# Nanobody substitutions at the helix and strand face of a DUF6998 protein

The surface this nanobody covers belongs to a DUF6998 domain-containing protein from Alphaproteobacteria. It consists of strands rich in charged side chains, next to helices that mix small and hydrophobic residues with longer polar ones.

Target sequence: MSDDNAFRVRQILAEVRRLAVEYKALTGKPLGVTGEVAEHLAAEILGLDLADARSPGFDAIRTRDGRRERIQIKGRVIPRRNGASQRVGTIKRDAECDAVVLVLMDPDTFDALEIWEADMDAVRQRLAQPGSKARARGSLGVSEFRALAERIYP

Starting nanobody (VHH): QVQLVESGGGLVQAGGSLRLSCAASGYTFRILSMGWFRQAPGKEREGVAAMMWYSGSTLYADSVKGRFTISRDKGKNTVYLQMDSLKPEDTATYYCAAKVLSEDGRVKIHWGQGTQVTVSS

Predicted structure:
Amino acid sequence: MSDDNAFRVRQILAEVRRLAVEYKALTGKPLGVTGEVAEHLAAEILGLDLADARSPGFDAIRTRDGRRERIQIKGRVIPRRNGASQRVGTIKRDAECDAVVLVLMDPDTFDALEIWEADMDAVRQRLAQPGSKARARGSLGVSEFRALAERIYP
Amino acid sequence: QVQLVESGGGLVQAGGSLRLSCAASGYTFRILSMGWFRQAPGKEREGVAAMMWYSGSTLYADSVKGRFTISRDKGKNTVYLQMDSLKPEDTATYYCAAKVLSEDGRVKIHWGQGTQVTVSS
């Protein structure tokens, strides 16, 4: 993606975030842009290169020390009320990726509040443990993911 | 069962350097991360540096970025903290910590006993 296109995409997503806030205020329901917003927030904050749409199993590349790490990105808004636990979206356990990043966003602004990263091998190990139909489907609770992970933002 | 043993602390002049090490021993199912925390008298314990065990990704507190470097020897289950350009405000007890995923699926944090670092003016 050219530098001019990248700048324009950032401008577009700033407007999308603003419009998503307005949409929720008017309808009481979130506009379904959480995943796309989370990927761009992670890329901006962490300095990742977003993958092409045809890349199977990961959403971004992180390059450091000459190594390319493949990152799966998940996004959730943090509930403002105590109550039902939140779940991370389905993690592609068979994907060839090195880490999973979870972006937790403000439900009213879509600002990134926290970003957590877990090694993919640890995630696969937890998902493989018996006793949960949710884990068998590739799902972890947000608190469960945090336990496996480290907070890398702020 | 899991034991963390720190070493390398001591007294050093401001501007000096120290290297801490922490070795994990005993039964572990899987180390998720290892790192360093510190606590000065009368203050809360704070995170200093951490390393995600499989990827090698590192995290640093803002107060130590550029001065401290965390590294590891995976074969020895050992993490190191190179502390350069030390300041009196770095004076604290430094604790090694390890997040471990046990066979029962629970995550537990194990702590070392701590090693004292004192930086004189």

Residues are numbered sequentially along each chain, without an antibody numbering scheme. All structures and binding effects described here come from prediction rather than measurement.

At the start, the binder's CDR2 lies over the strands, near target R62, R64, E117 and D119. CDR1 and CDR3 meet the helices around target Q125, R126, A147 and L148, and both reach strand residue E150. Each step modifies the running best and is compared with it.

## CDR2 on the strands

Step 1 makes the binder substitution S57→T in CDR2, which is predicted to stabilize the complex greatly. Serine hydrogen-bonds to target R62 and R64. Threonine keeps only the R64 bond but also rests against that arginine, plausibly helped by its extra methyl group. Far away in CDR3, the backbone of binder E103 gains a hydrogen bond to target Q129, so the benefit may not be purely local. T57 is carried forward.

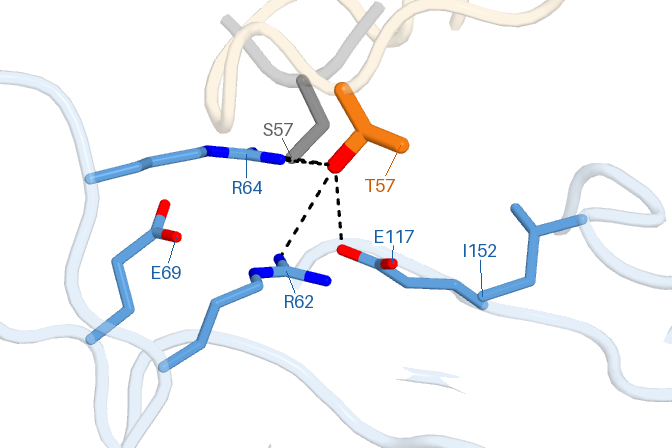
Binder S57→T near target R62, R64 and E117, with the old side chain in gray, the new one in orange and target residues in blue. The close-ups each come from a single predicted structure, whose polar contacts are dashed; the description keeps to bonds found in a majority of the models.

Step 2 pairs Y54→D with L59→Q, both in CDR2, and gives a far poorer predicted binder. In the running best, Y54 only grazes target D119, while L59 lies against target E150 and I152. The variant cannot be placed reliably on the target. Aspartate could be repelled by D119, and glutamine offers I152 a less hydrophobic partner, but the two effects cannot be separated. Neither is kept.

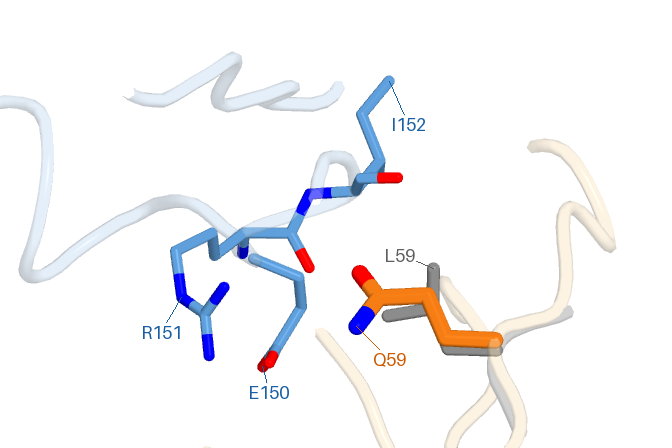
Binder L59→Q, overlaid on the earlier pose, with target E150, R151 and I152.

## CDR3 along the helices, and its CDR2 neighbor

Step 3 introduces R106→P and V107→A in CDR3, a pair that is expected to help. Binder R106 has no lasting contact, whereas proline sits against target R126. Alanine retains valine's contact with target A147. Proline may stiffen the loop, and it removes a positive charge near a target arginine.

The rest of the interface shifts too. Binder R30, L32 and M52 gain contacts with target Q125, A122 and D119, respectively. M52 leaves target E150, and binder K99 loses its E150 salt bridge and its hydrogen bond to the target A147 backbone. Both substitutions join the running best, with the credit undivided.

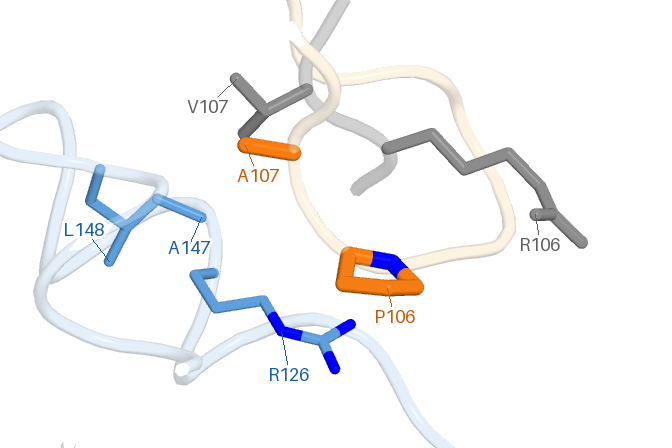
Binder R106→P and V107→A beside target R126, A147 and L148.

Step 4 combines M52→F in CDR2 with K99→R in CDR3, and is predicted to be strongly deleterious. Binder M52 lies across target E117, A118 and D119, and K99 hydrogen-bonds to the backbone of target R146 and A149. No dependable binding geometry emerges for the variant. Both replacements are bulkier and might crowd the interface, though this step cannot tell which matters. The pair is dropped.

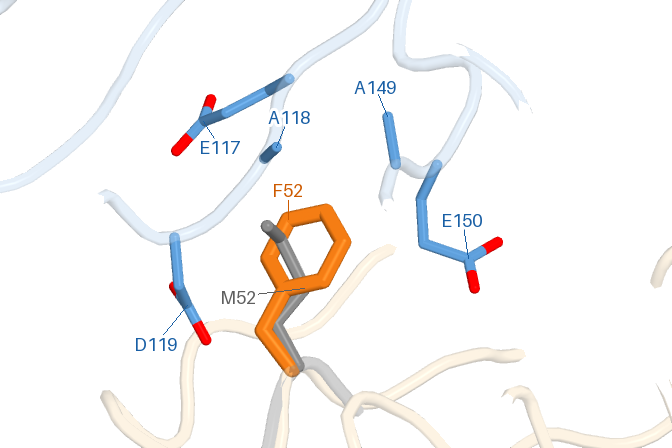
Binder M52→F, overlaid on the earlier pose, among target E117, A118, D119 and E150.

In step 5, the CDR3 substitution L101→I is expected to hurt. Leucine touches target Q125, R126 and Q129. Isoleucine no longer reaches Q129, and the backbone of binder G105 loses its hydrogen bond to R126. The two side chains have the same size, so branching closer to the backbone probably fits this helix less well. Leucine stays.

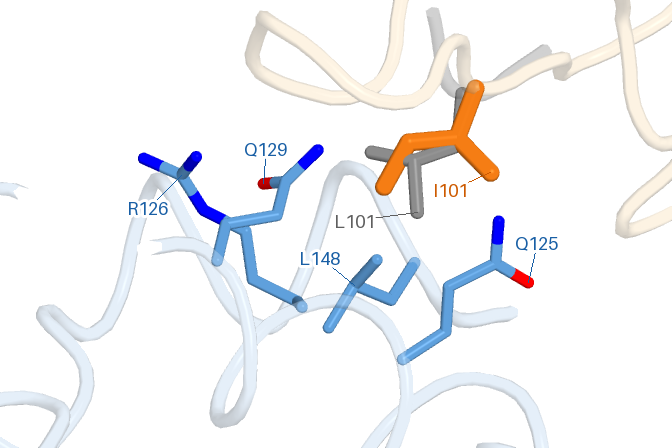
Binder L101→I with target Q125, R126, Q129 and L148.

Step 6 tests K99→R alone, and it is predicted to destabilize the complex severely. The lysine's hydrogen bonds to the backbone of target R146 and A149 give way to a model with no trustworthy placement. Charge is conserved, which points to shape: a compact ammonium group can sit among carbonyls at the end of a helix where a broad guanidinium may not. K99 remains. This substitution could account for step 4 by itself, leaving the effect of F52 unknown.

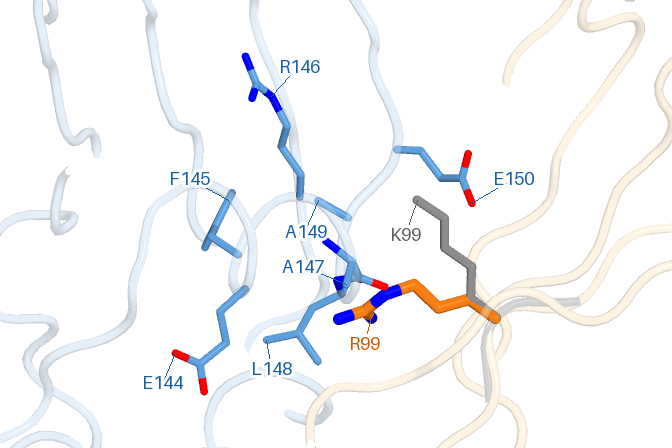
Binder K99→R, overlaid on the earlier pose, near target R146, A147, A149 and E150.

With P106→A in CDR3, step 7 yields a poorer predicted binder. Alanine only brushes target R126, and the wider shifts of step 3 reverse. Binder R30, L32 and M52 lose their added contacts, while M52 returns to target E150 and K99 regains its bonds to target A147 and E150. Proline thus seems to influence how the whole binder sits, and a restored salt bridge does not make up for its loss. P106 is retained.

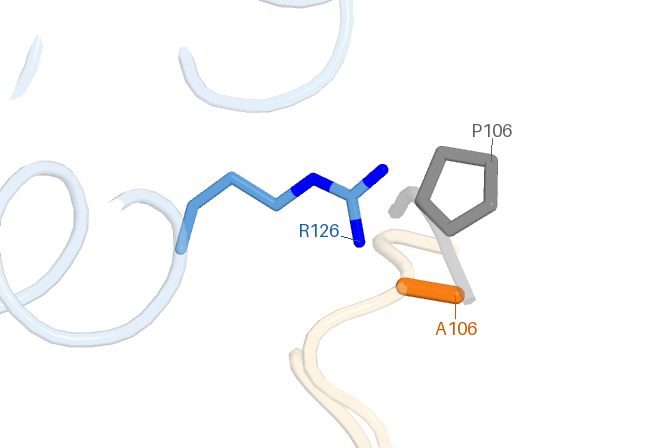
Binder P106→A next to target R126.

## CDR2 among the charged residues, and the CDR3 turn

Step 8 makes Y54→P in CDR2 and G105→D in CDR3, which together are predicted to be deleterious. Binder Y54 here spans target D119, D121, A122 and Q125, hydrogen-bonding to D119 through its backbone and also to Q125. Proline, which has no backbone NH, keeps only a nonbonded touch on D119. Aspartate loses the backbone hydrogen bond that binder G105 makes to target R126, and just skims R126 and Q129. Either loss could be responsible, and both substitutions are discarded.

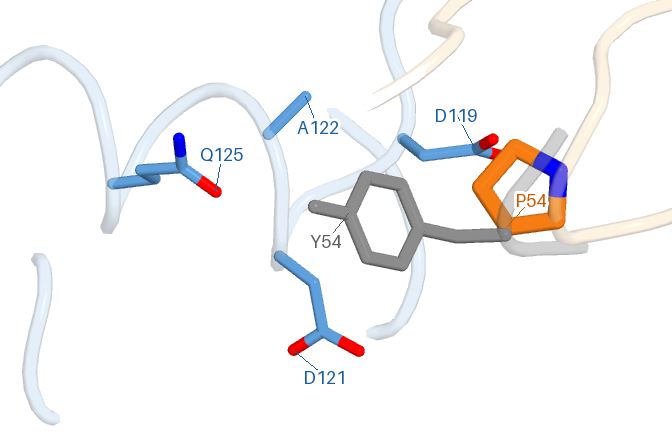
Binder Y54→P with target D119, D121, A122 and Q125.

Step 9, T57→R in CDR2, is predicted to be neutral. Threonine's hydrogen bond and close contact with target R64 are exchanged for a salt bridge and contact with target E117. The arginine also brings its positive charge near target R62 and R64, so attraction and repulsion may roughly cancel. The site evidently has room for a long side chain, but the running best keeps T57.

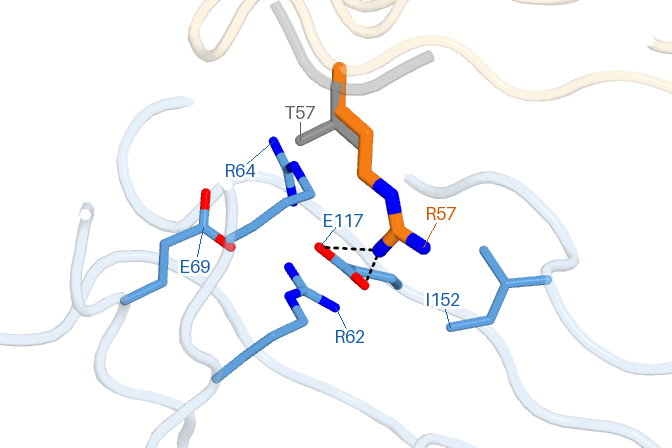
Binder R57, from T57→R, among target R62, R64, E69 and E117.

Step 10 makes S55→N in CDR2, and this is predicted to be beneficial. Serine hydrogen-bonds to target D119 through both side chain and backbone. Asparagine instead bonds to target E69 and E117, with its backbone engaging target R67. Its longer, neutral amide seems well suited to donating hydrogen bonds to these glutamates. Meanwhile, binder R30 forms a salt bridge with D119 and shifts its close contact from target Q125 to D121 and A122. Binder L32 loses target A122, and M52 loses target A118. N55 is carried forward.

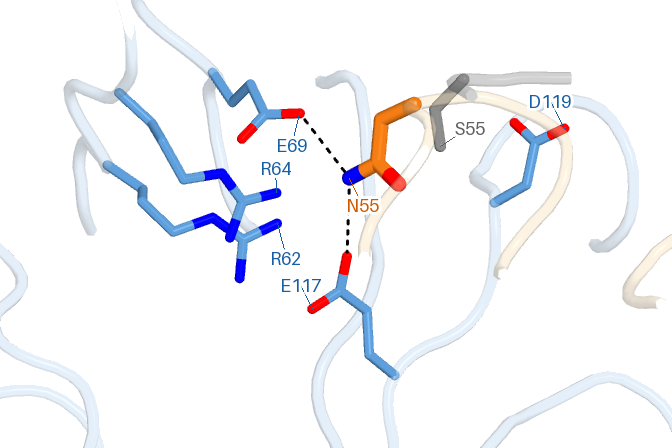
Binder S55→N with target R62, R64, E69, E117 and D119.

The CDR2 pair in step 11, N55→A and T57→Q, is expected to hurt badly. Binder N55 had been bonded to target R67, E69 and E117, and T57 to target R64, but the variant has no reliably modelled position. Alanine cannot make side-chain hydrogen bonds, and glutamine moves the polar group farther out than threonine holds it. Neither is tested alone, and neither is adopted.

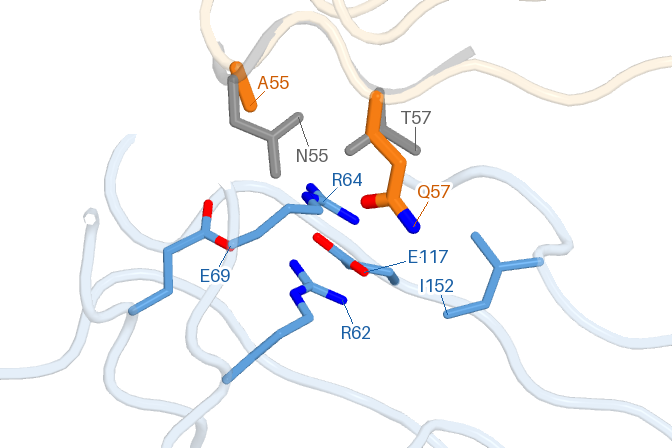
Binder N55→A and T57→Q, overlaid on the earlier pose, near target R62, R64, E69 and E117.

In step 12, N55→F is predicted to destabilize the complex. The ring finds room against target E69, D98 and A99, but asparagine's hydrogen bonds disappear. So do the salt bridge from binder R30 to target D119 and the hydrogen bond from binder Y54 to target E117. Nonpolar contact appears to be a poor substitute for hydrogen bonding in this acidic patch, and N55 stays.

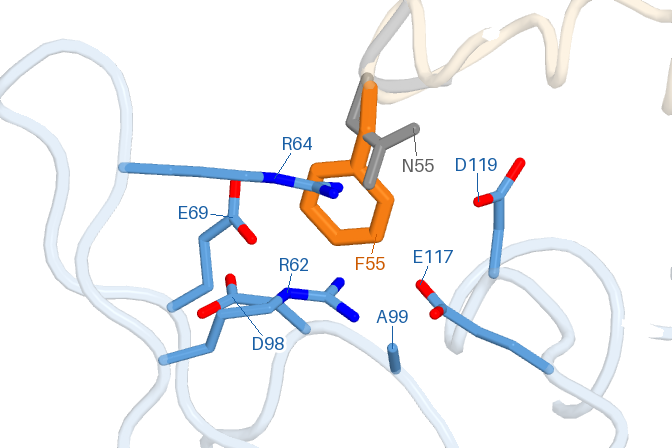
Binder N55→F with target E69, D98, A99 and E117.

## The helix rim and the acidic patch

Step 13 makes D104→N in CDR3 and leaves predicted binding about the same. Both side chains have only marginal contact with target Q129, so the charge here probably matters little. The running best keeps D104.

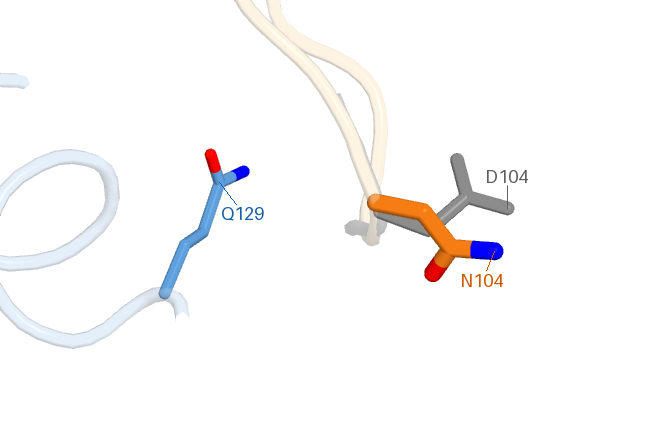
Binder D104→N near target Q129.

Step 14 turns to CDR1 with R30→N, giving a much poorer predicted binder. Arginine forms a salt bridge with target D119, lies along D121 and A122, and hydrogen-bonds to Q125. With asparagine, the prediction settles on no convincing complex. A short, neutral side chain presumably cannot link strand and helix in the same way, so R30 is kept.

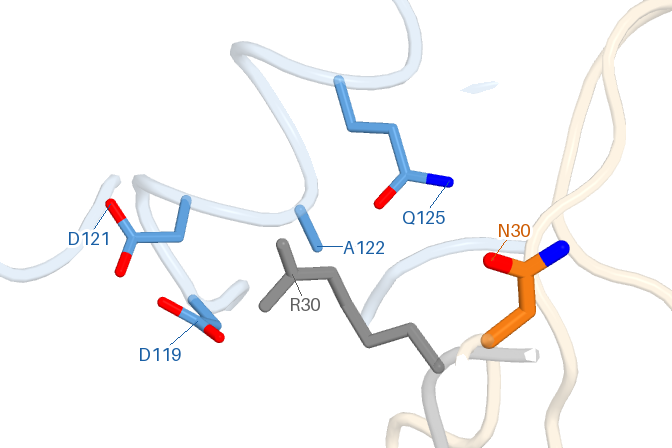
Binder R30→N, overlaid on the earlier pose, with target D119, D121, A122 and Q125.

For step 15, S102→E in CDR3 is predicted to be neutral. Binder S102 hydrogen-bonds to target Q125 and Q129 through its backbone, and the glutamate variant retains the Q129 bond. Reliance on the backbone may explain why such a different side chain is tolerated. S102 remains in place.

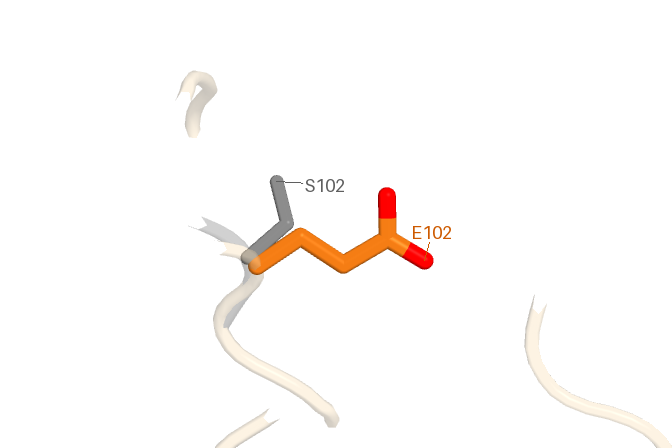
Binder S102→E, with no target residue near enough to be drawn.

Step 16, N55→E in CDR2, is predicted to be strongly deleterious. Asparagine's bonds to target R67, E69 and E117 are replaced by a complex too uncertain to interpret. The likely cause is a carboxylate facing target glutamates, which would repel them and could not donate hydrogen bonds. The substitution is dropped.

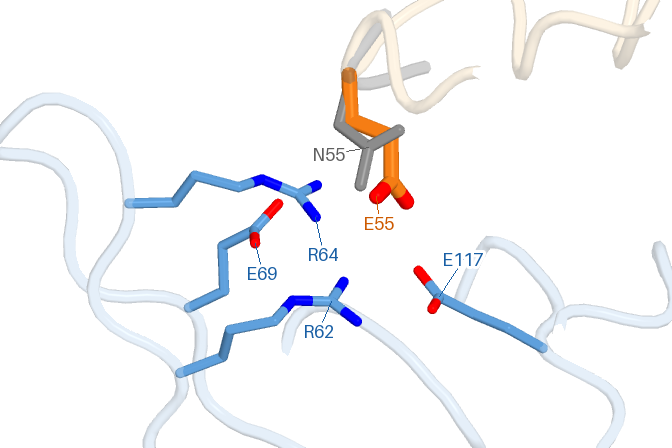
Binder N55→E, overlaid on the earlier pose, with target R62, R64, E69 and E117.

Step 17 combines R30→L and L32→Y in CDR1, and is expected to hurt greatly. Binder R30 runs from target D119 to Q125, and L32 rests on target L148. The variant finds no credible placement. Losing arginine may be enough, as step 14 suggests, so little can be concluded about the larger tyrosine. Both are set aside.

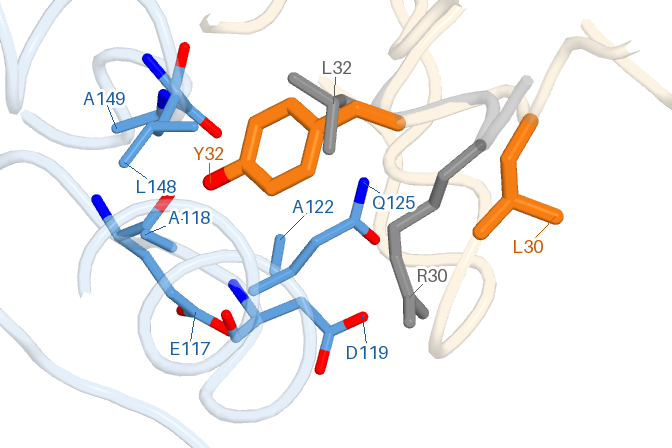
Binder R30→L and L32→Y, overlaid on the earlier pose, with target D119, A122, Q125 and L148.

Step 18 makes Y54→S in CDR2, with essentially no predicted effect. Tyrosine hydrogen-bonds to target E117 and touches D119, while serine both touches and hydrogen-bonds to D119. The aromatic ring therefore looks dispensable. Binder R30 also loses its D119 salt bridge, which suggests either that serine compensates or that the arginine's value extends beyond that bond. Y54 is retained.

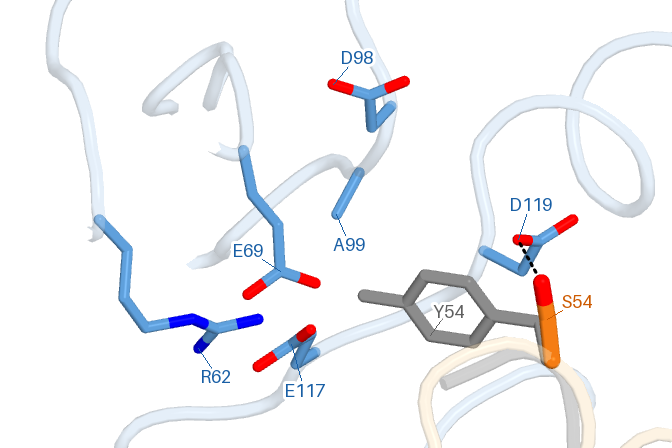
Binder Y54→S with target E69, E117 and D119.

## The assembled interface

The best design overall is the one from step 10, carrying S55→N, S57→T, R106→P and V107→A. It is a far better predicted binder than the start, with a confidently modelled interface in which binder K99 again forms a salt bridge with target E150.

Final sequence: QVQLVESGGGLVQAGGSLRLSCAASGYTFRILSMGWFRQAPGKEREGVAAMMWYNGTTLYADSVKGRFTISRDKGKNTVYLQMDSLKPEDTATYYCAAKVLSEDGPAKIHWGQGTQVTVSS

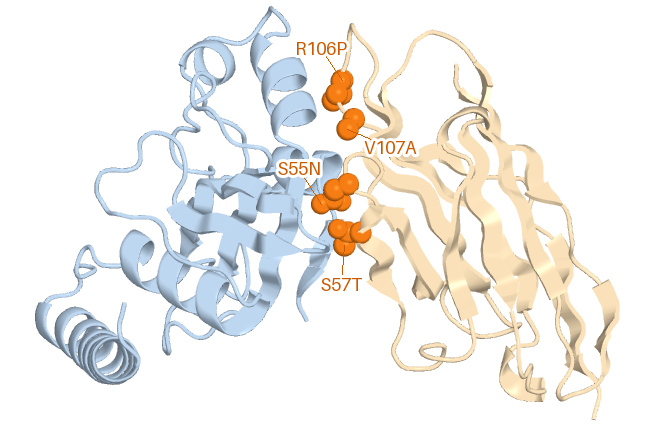
The final complex, with the target in pale blue, the binder in pale orange and side chains that differ from the start as orange spheres.

## What this target wants from a binder

On the strands, the predictions favor neutral hydrogen-bonding side chains. Binder position 55 does best with asparagine facing target E69 and E117, worse with phenylalanine and far worse with glutamate. At binder position 57, beside target R64, threonine is much preferred to serine, and arginine does about as well as threonine.

Where strands meet helices, the predictions favor particular basic residues: binder R30 reaching from target D119 to Q125, and binder K99 at the backbone of target R146 and A149, beside E150. Avoid asparagine at 30 and even the conservative arginine at 99.

Along the helices, shape appears to matter. Leucine is favored over isoleucine at binder position 101, and proline over alanine at 106. Binder L32 and A107 contact target L148, M52 and L59 cover the strands, and S33 hydrogen-bonds to target E150, but none of these is varied alone, so their requirements remain open. The most latitude is predicted at binder positions 54, 102 and 104, which accept serine, glutamate and asparagine, respectively, with no clear gain or loss.